# Fitting a helical minibinder to a Streptomyces immunity protein

How can a small protein hold on to a surface crowded with carboxylates? These groups are well solvated, so a binder must repay the cost of displacing their water, and only a few nonpolar side chains lie among them. Such is the site on this target, immunity protein 50 of a Streptomyces polymorphic toxin system.

Target sequence (possibly one domain of the protein): MTTIERLWEGDYELPAEDGLYFADGRSYDVDITPGAPAGLTVLEPFDVDAMLAEDPSWVSAVGVLAVVELGDGGLLWGGEGTMGADGFVARLTADRKLIWALFFADSNPFDQIQVRGNVATCHSTAEFELAVDIDDPRNPVTRVSDSPPDAPASTG

Starting binder, 65 residues with two helices: SEKRELKKKVQKKYRKKLEVIFAEYEYNLKISGDEDKRKEIYAEYMELYNKIMKEKKEAKAKIDQ

Modelled complex:
């Protein structure tokens, strides 16, 4: 059992670090990137076991605010962590085992998820969206918008 | 080395500060039996929270300078 599996199966916890976490233990740095097509960037892998060995308390429980049932019977959860600015999105099996999860310490909660095809659009209470490939958030996707975000108005 | 690593250190520092004031807030709520007192406890927590979040924002901004 990997550390990621143990945290999730114990009490629906994730590492309290910005990251994409797979059940097999692979962990990737992530960034909210408003200019990127998906609104996020998946970056280099990191050693989550080393991080948690240094500070075993660096974990967050999750609070669910959005649930979507997938065509295969699996689930997407969106919501919050322990601190008010935390946000997470997770893909689960039908029996709530983790497949992957995204955690962001400064995204605010993700309170809505809409699925079109194999793309989940996740809305943050901070009024932005991320798009992820449901099979693997590392795959490139583009947020769909009728009115793409314009450059910010000039505010000197 | 990189601005990103410095920002992660700032994020971790301020998250630990938030955990401390949240634990104090939870304790004060647990021992309180009065609804008016609980409103005061929440207001004091939010004041500390907002101060810490402002300090975090300023620290991250200095990294970008």
């Amino acid at each position: 059992m990997t550390t990621i599996e143990r945290l999730w199966e114990g009490d629906y916890e994730l590492p309290a670090e910005d990251g994409l976490y797979f059940a097999d233990g692979r962990s990737y740095d992530v960034d909210i990137t408003p200019g990127a097509p998906a609104g996020l960037t998946v970056l280099e892998p990191f050693d989550v076991d080393a991080m948690l060995a240094e500070d075993p308390s660096w974990v967050s429980a999750v609070g669910v605010l959005a649930v979507v049932e997938l065509g295969d019977g699996g689930l997407l959860w969106g919501g919050e962590g322990t601190m008010g600015a935390d946000g997470f999105v997770a893909r689960l099996t039908a029996d709530r085992k983790l497949i992957w999860a995204l955690f962001f310490a400064d995204s605010n909660p993700f309170d809505q998820i809409q699925v079109r095809g194999n793309v989940a659009t996740c809305h943050s209470t901070a009024e932005f969206e991320l798009a992820v490939d449901i099979d693997d958030p590392r795959n490139p996707v583009t947020r769909v918008s009728d009115s793409p975000p314009d450059a910010p108005a000039s505010t000197g | 080395s990189e601005k990103r690593e410095l920002k992660k250190k700032v994020q971790k520092k301020y998250r630990k500060k938030l955990e401390v004031i949240f634990a104090e807030y939870e304790y004060n709520l647990k021992i309180s039996g009065d609804e008016d007192k609980r409103k005061e406890i929440y207001a004091e927590y939010m004041e500390l929270y907002n101060k810490i979040m402002k300090e975090k924002k300023e620290a991250k901004a200095k990294i970008d300078q």

All structures and outcomes here come from computation, and none has been measured. Each step alters the current lead, initially the starting binder, and is compared with it. Residues belong to the binder unless labelled as the target's.

## Step 1: Lys16→Arg + Lys56→Glu

Lys16, on helix 1, pairs with target Asp55 and rests on target Trp58. Lys56, on helix 2, pairs with target Asp106. What follows when one keeps its charge and the other reverses it?

Prediction: The variant ranks lower and is set aside, with no reliable binding geometry. Repulsion between Glu56 and target Asp106 is a likely cause, though Arg16 may contribute.

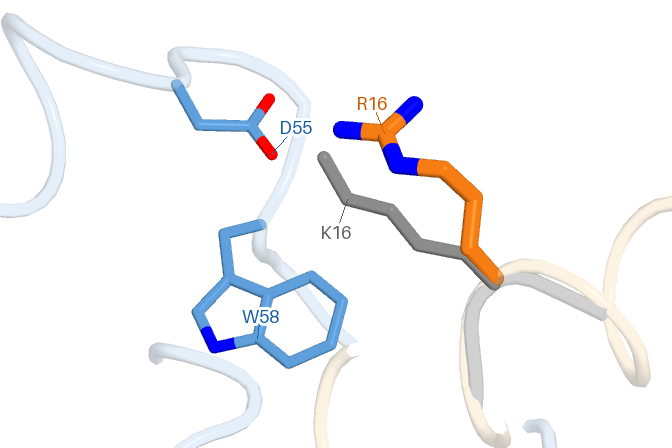
Lys16→Arg on the earlier pose near target Asp55 and Trp58, with the old side chain gray, the new one orange and target residues blue. The close-ups each come from a single predicted structure, whose polar contacts are dashed; some don't hold up in repeat predictions, and the text doesn't count them.

## Step 2: Lys12→Asp + Leu18→His

On helix 1, Lys12 forms a salt bridge with target Asp55 and lies against target Trp58, while Leu18 grazes target Met83. How do an acid and a histidine fare here?

Prediction: Predicted affinity falls sharply, and the complex becomes uncertain. Asp12 probably brings like charges together and is too short to cover the tryptophan. The histidine's share is unknown.

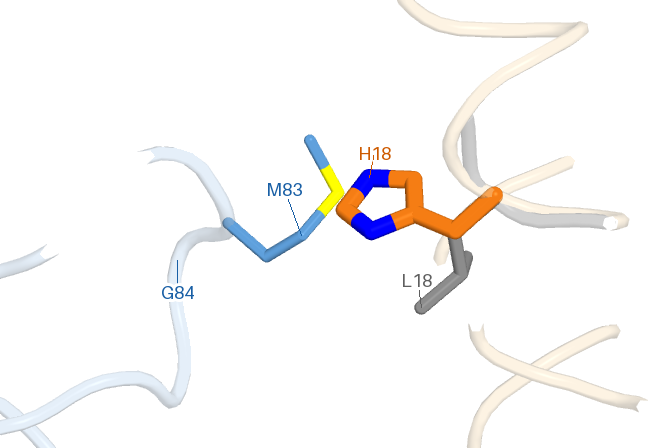
Leu18→His, overlaid on the earlier pose, with target Met83 and Gly84.

## Step 3: Lys7→Leu + Gln11→Arg

Lys7, on helix 1, has no steady partner. Gln11, a turn along, hydrogen-bonds to target Asp18 and touches target Ala105. What does this pair of replacements do?

Prediction: The variant ranks higher and becomes the current lead. Arg11 forms salt bridges with target Glu17 and Asp18, while Leu7 stays off the interface. Nearby, Lys8 gains packing on target Glu17 and Phe46, although Arg15 and Lys16 lose theirs on target Trp58. A long cation reaching the acidic loop is the likeliest benefit, but it is not tested alone.

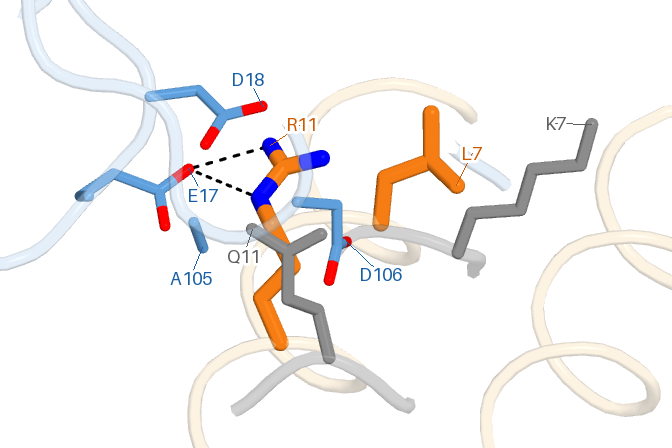
Gln11→Arg and Lys7→Leu with target Glu17, Asp18, Ala105 and Asp106.

## Step 4: Met53→Leu + Lys56→Asn

On helix 2, Met53 brushes target Asp106 and Lys56 forms a salt bridge with it. What happens with shorter, neutral residues at both positions?

Prediction: The pair is predicted to be strongly deleterious, leaving no dependable pose. Asn56 has neither lysine's charge nor its reach, so the lost salt bridge is a plausible cause.

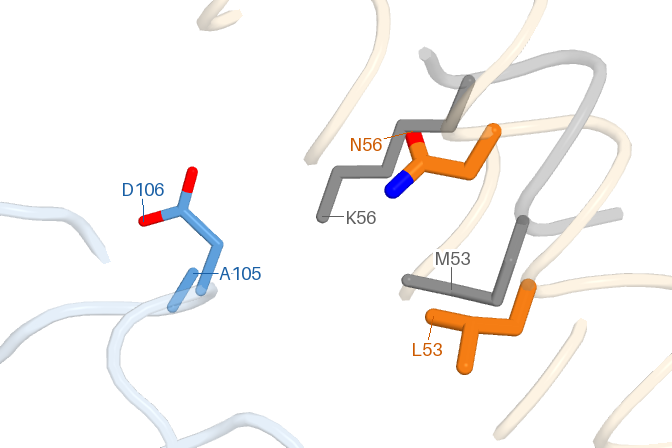
Lys56→Asn and Met53→Leu beside target Ala105 and Asp106.

## Step 5: Lys8→Arg + Arg11→Val + Arg15→Phe

Along helix 1, Lys8 pairs with target Asp29, and Arg11 with target Glu17 and Asp18. Arg15 pairs with target Asp86, hydrogen-bonds to target Thr82 and packs against target Ala16 and Met83. How does a more hydrophobic face compare?

Prediction: It ranks far lower and cannot be placed with confidence. Valine and phenylalanine offer the carboxylates nothing, which probably matters more than the conservative change at position 8.

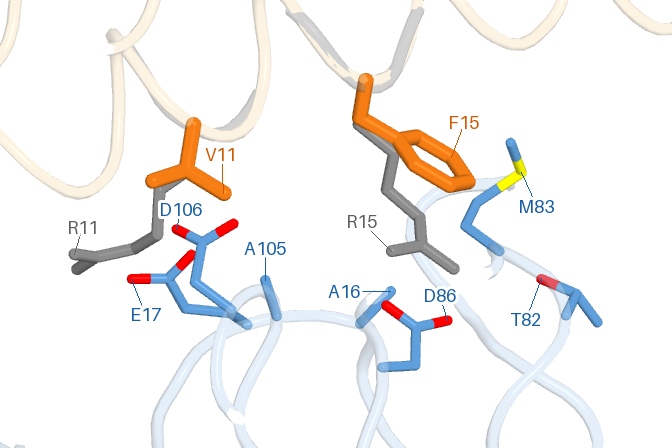
Arg15→Phe and Arg11→Val on the earlier pose, near target Glu17, Met83 and Asp86.

## Step 6: Arg11→Lys + Lys56→Tyr

Arg11 engages target Glu17 and Asp18, and Lys56 engages target Asp106. What is the effect of a smaller cation and an aromatic ring?

Prediction: Predicted affinity is much lower, and no clear binding mode emerges. Tyrosine cannot form a salt bridge, and lysine has fewer hydrogen-bond donors than arginine. Either could be responsible.

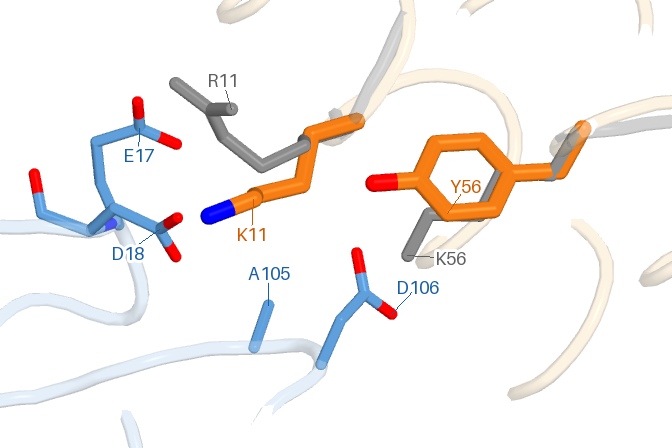
Arg11→Lys and Lys56→Tyr on the earlier pose, with target Glu17, Asp18 and Asp106.

## Step 7: Arg15→Ile

Arg15 has nonpolar contacts with target Ala16 and Met83, and polar ones with target Thr82 and Asp86. How does a purely nonpolar side chain compare?

Prediction: The variant ranks far lower, without a trustworthy pose. This lone replacement shows that position 15 matters. Short, branched isoleucine presumably cannot reach the same pocket or satisfy its polar groups.

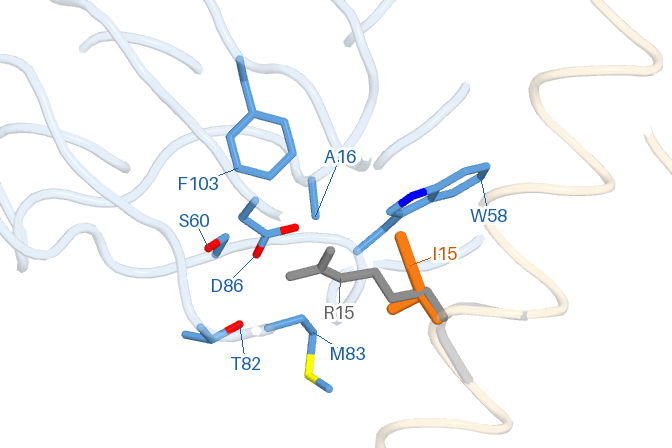
Arg15→Ile, superposed on the earlier pose, among target Ala16, Thr82, Met83 and Asp86.

## Step 8: Phe22→Lys

In the current lead, Phe22 on helix 1 makes only glancing contact with target Met83. What does a flexible cation do in its place?

Prediction: Predicted affinity rises, and this variant takes over as the current lead. Lys22 hydrogen-bonds to the backbone of target Thr82. The ring apparently contributed little, whereas lysine can reach a carbonyl and adds positive charge near an acidic surface.

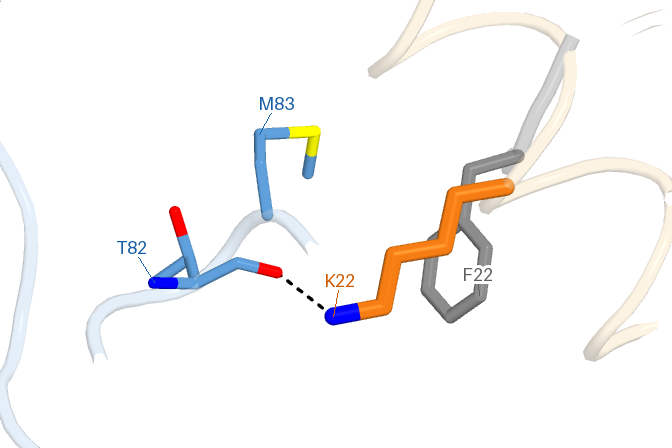
Phe22→Lys next to target Thr82 and Met83.

## Step 9: Arg4→Ile + Met53→Gln

Arg4, early in helix 1, pairs with target Asp31 and packs against target Asp29 and Leu43. Met53 skims target Ala85 and Asp106. What follows when one turns nonpolar and the other polar?

Prediction: The variant ranks lower and adopts a different pose. Ile4 only grazes target Pro45, while Gln53 rests against target Asp106. Losing the Arg4 salt bridge may release that end of the helix.

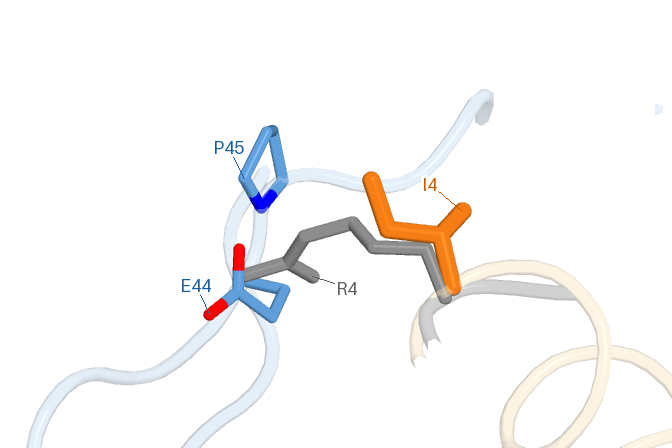
Arg4→Ile near target Glu44 and Pro45, with the old binder laid onto the new pose.

## Step 10: Arg4→Ile + Tyr49→Phe

Arg4 pairs with target Asp31, and Tyr49 on helix 2 lightly touches target Gly84 and Ala85. How does isoleucine fare when the tyrosine also loses its hydroxyl?

Prediction: Predicted affinity drops steeply, and the binder's placement is uncertain. Ile4 is shared with step 9, so suspicion falls on it, though it is never tested alone.

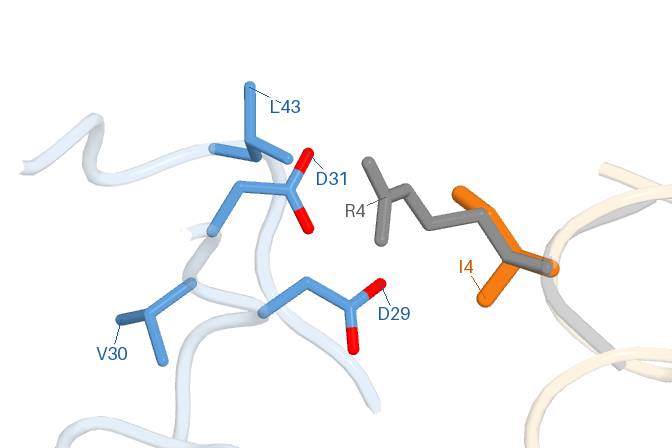
Arg4→Ile on the earlier pose, facing target Asp29, Asp31 and Leu43.

## Step 11: Lys12→Glu + Arg15→Lys

Lys12 contacts target Asp55 and Trp58, while Arg15 reaches target Thr82 and Asp86. What comes of reversing one charge and keeping the other?

Prediction: The combination is predicted to be strongly deleterious, with no convincing complex. Glu12 probably repels target Asp55, so this step cannot tell us whether lysine would serve at position 15.

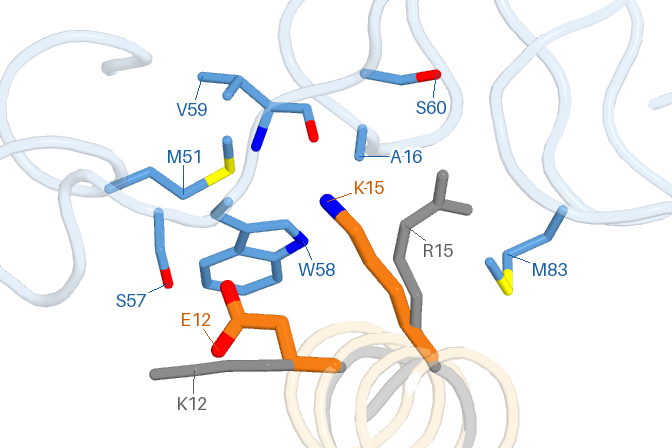
Arg15→Lys and Lys12→Glu on the earlier pose, near target Ala16, Trp58 and Met83.

## Step 12: Lys12→Glu + Leu18→Ala

Lys12 pairs with target Asp55, and Leu18 now packs against target Met83. What happens if Arg15 stays and the leucine is trimmed?

Prediction: This variant also ranks far lower and has no well-defined pose. An acid at position 12 is the common thread with steps 2 and 11, although lost leucine packing may add to the cost.

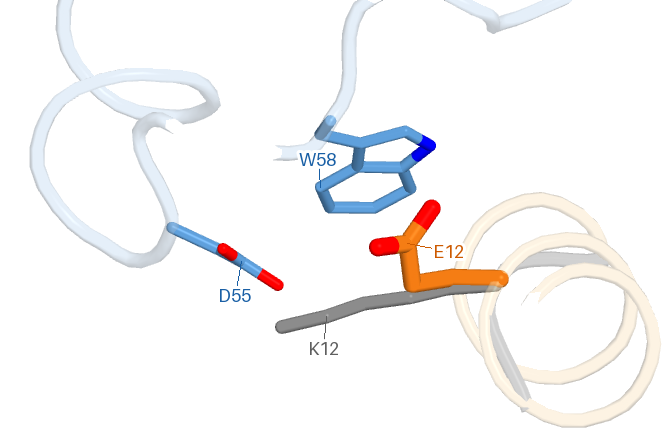
Lys12→Glu, overlaid on the earlier pose, beside target Asp55 and Trp58.

## Step 13: Glu5→Lys + Tyr49→Phe + Met53→Gln

Glu5, on helix 1, has no steady target contact. Tyr49 brushes target Gly84 and Ala85, and Met53 brushes target Ala85 and Asp106. How do these replacements behave together?

Prediction: Predicted affinity is higher, making this the current lead. Phe49 packs on target Gly84, and Gln53 hydrogen-bonds to target Asp106. Lys5 finds no partner but may help through overall charge. Credit cannot be divided, though the result strengthens the case against Ile4 in steps 9 and 10.

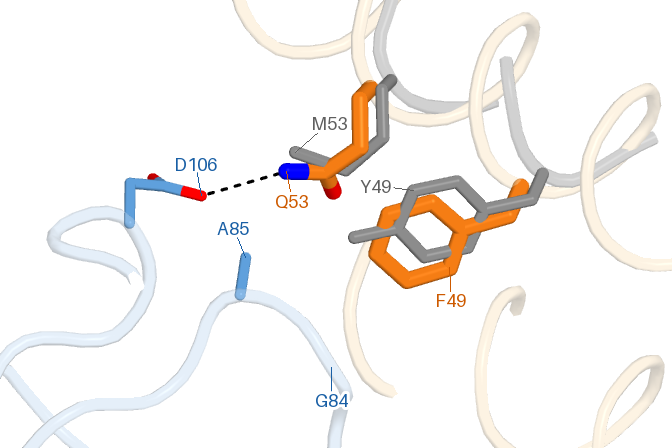
Tyr49→Phe and Met53→Gln with target Gly84, Ala85 and Asp106.

## Step 14: Lys39→Glu

Lys39, on helix 2, makes no lasting contact with the target. What does reversing its charge do?

Prediction: The replacement is predicted to be roughly neutral and is not kept. Glu39 also lies away from the target, suggesting that a charge's location matters more than the binder's total.

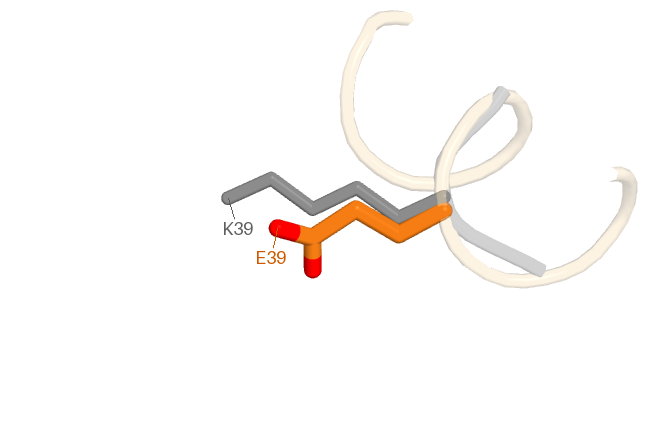
Lys39→Glu, with no target residue close enough to draw.

## Step 15: Lys8→Tyr + Lys12→Ala + Lys22→Gly

Lys8 pairs with target Glu17 and Asp29 and touches target Phe46. Lys12 contacts target Asp55 and Trp58, and Lys22 contacts target Thr82 and Met83. How does the binder fare with neutral residues here?

Prediction: It ranks much lower, with no reliable pose. Salt bridges and a backbone hydrogen bond are removed together, and glycine may also loosen the helix.

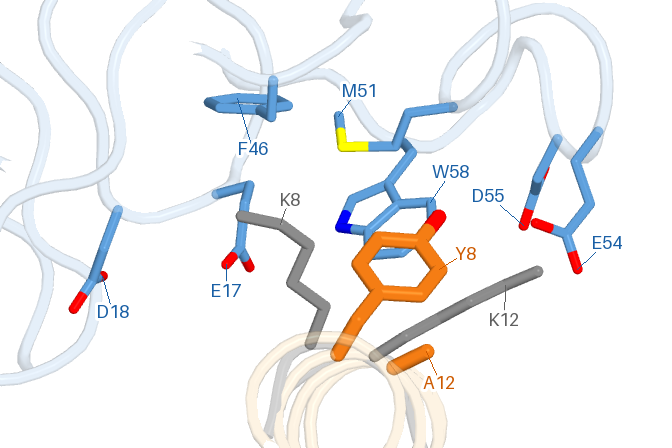
Lys8→Tyr and Lys12→Ala on the earlier pose, near target Glu17, Phe46, Asp55 and Trp58.

## Step 16: Arg11→Tyr + Lys12→Phe

Arg11 faces target Glu17 and Asp18, while Lys12 lies against target Asp55 and Trp58. What do aromatic rings make of these surroundings?

Prediction: Predicted affinity falls a long way, and the binding geometry is unresolved. Any stacking on the tryptophan seemingly fails to repay the lost ion pairs.

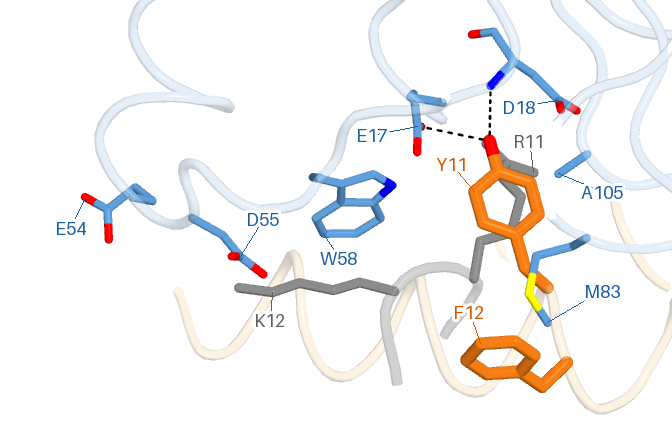
Arg11→Tyr and Lys12→Phe with target Glu17, Asp18, Asp55 and Trp58.

## Step 17: Lys8→Glu + Arg11→Lys + Lys12→Arg

Lys8 pairs with target Glu17 and Asp29, Arg11 with target Glu17 and Asp18, and Lys12 with target Asp55. What results from one charge reversal and two exchanges of cation?

Prediction: The variant ranks far lower, and its pose shifts. Glu8 packs on target Met51 and Trp58, close to the like charge of target Glu54. Lys11 keeps the salt bridges at its position, but Arg12 only packs against target Asp55 and Trp58, and Arg4 loses its pairing with target Asp31. Glu8 is the likeliest cause, though it is not isolated.

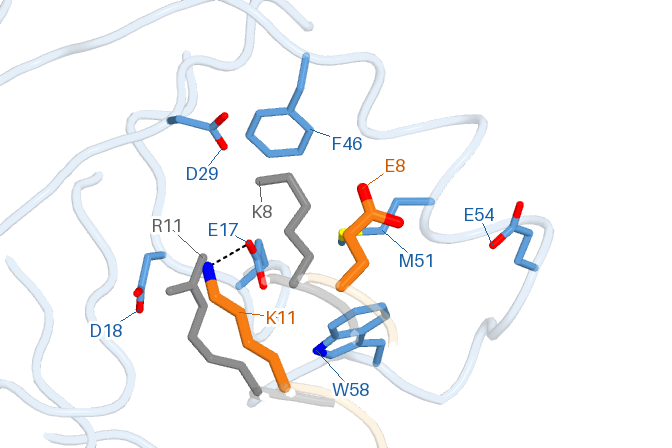
Lys8→Glu and Arg11→Lys among target Glu17, Asp18, Asp29 and Glu54.

## The final design

The best design comes from step 13 and carries Glu5→Lys + Lys7→Leu + Gln11→Arg + Phe22→Lys + Tyr49→Phe + Met53→Gln. It ranks far higher than the start, and its interface is predicted with confidence.

Final sequence: SEKRKLLKKVRKKYRKKLEVIKAEYEYNLKISGDEDKRKEIYAEYMELFNKIQKEKKEAKAKIDQ

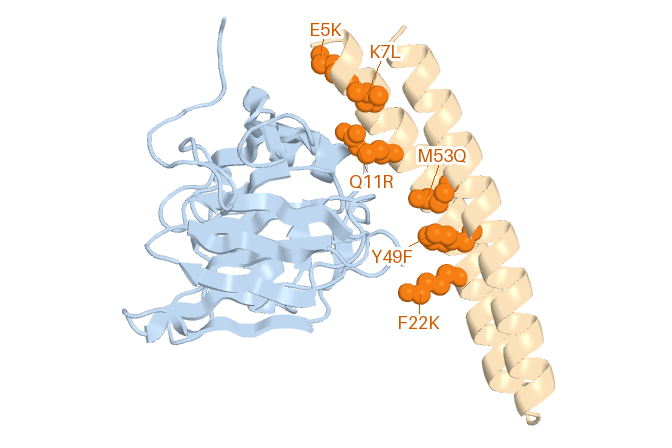
The whole final complex, with the target pale blue, the binder pale orange and side chains that differ from the start as orange spheres.

## What this target wants from a binder

The predictions favor a stripe of long cations on helix 1. Arg4 meets target Asp31, Lys8 meets target Glu17 and Asp29, and Arg11 meets target Glu17 and Asp18. Lys12 and Lys16 share target Asp55, and Arg15 reaches target Thr82 and Asp86. Their carbon chains also supply packing, notably against target Phe46, Trp58 and Met83. Leu18 and Glu19 help cover that methionine, and Lys22 donates a hydrogen bond to the adjacent target backbone.

On helix 2, the favored design surrounds target Asp106 with Gln53, Lys56 and Lys60, and sets Phe49 against target Gly84.

The predictions argue against acids at binder positions 8, 12 and 56, and against neutral or hydrophobic substitutes for the paired cations. The evidence is most direct at position 15, since the others change only in combination. Exchanges of lysine and arginine remain unsettled for the same reason. The predicted gains come where contacts are weak or can be extended, with the core salt bridges kept in place.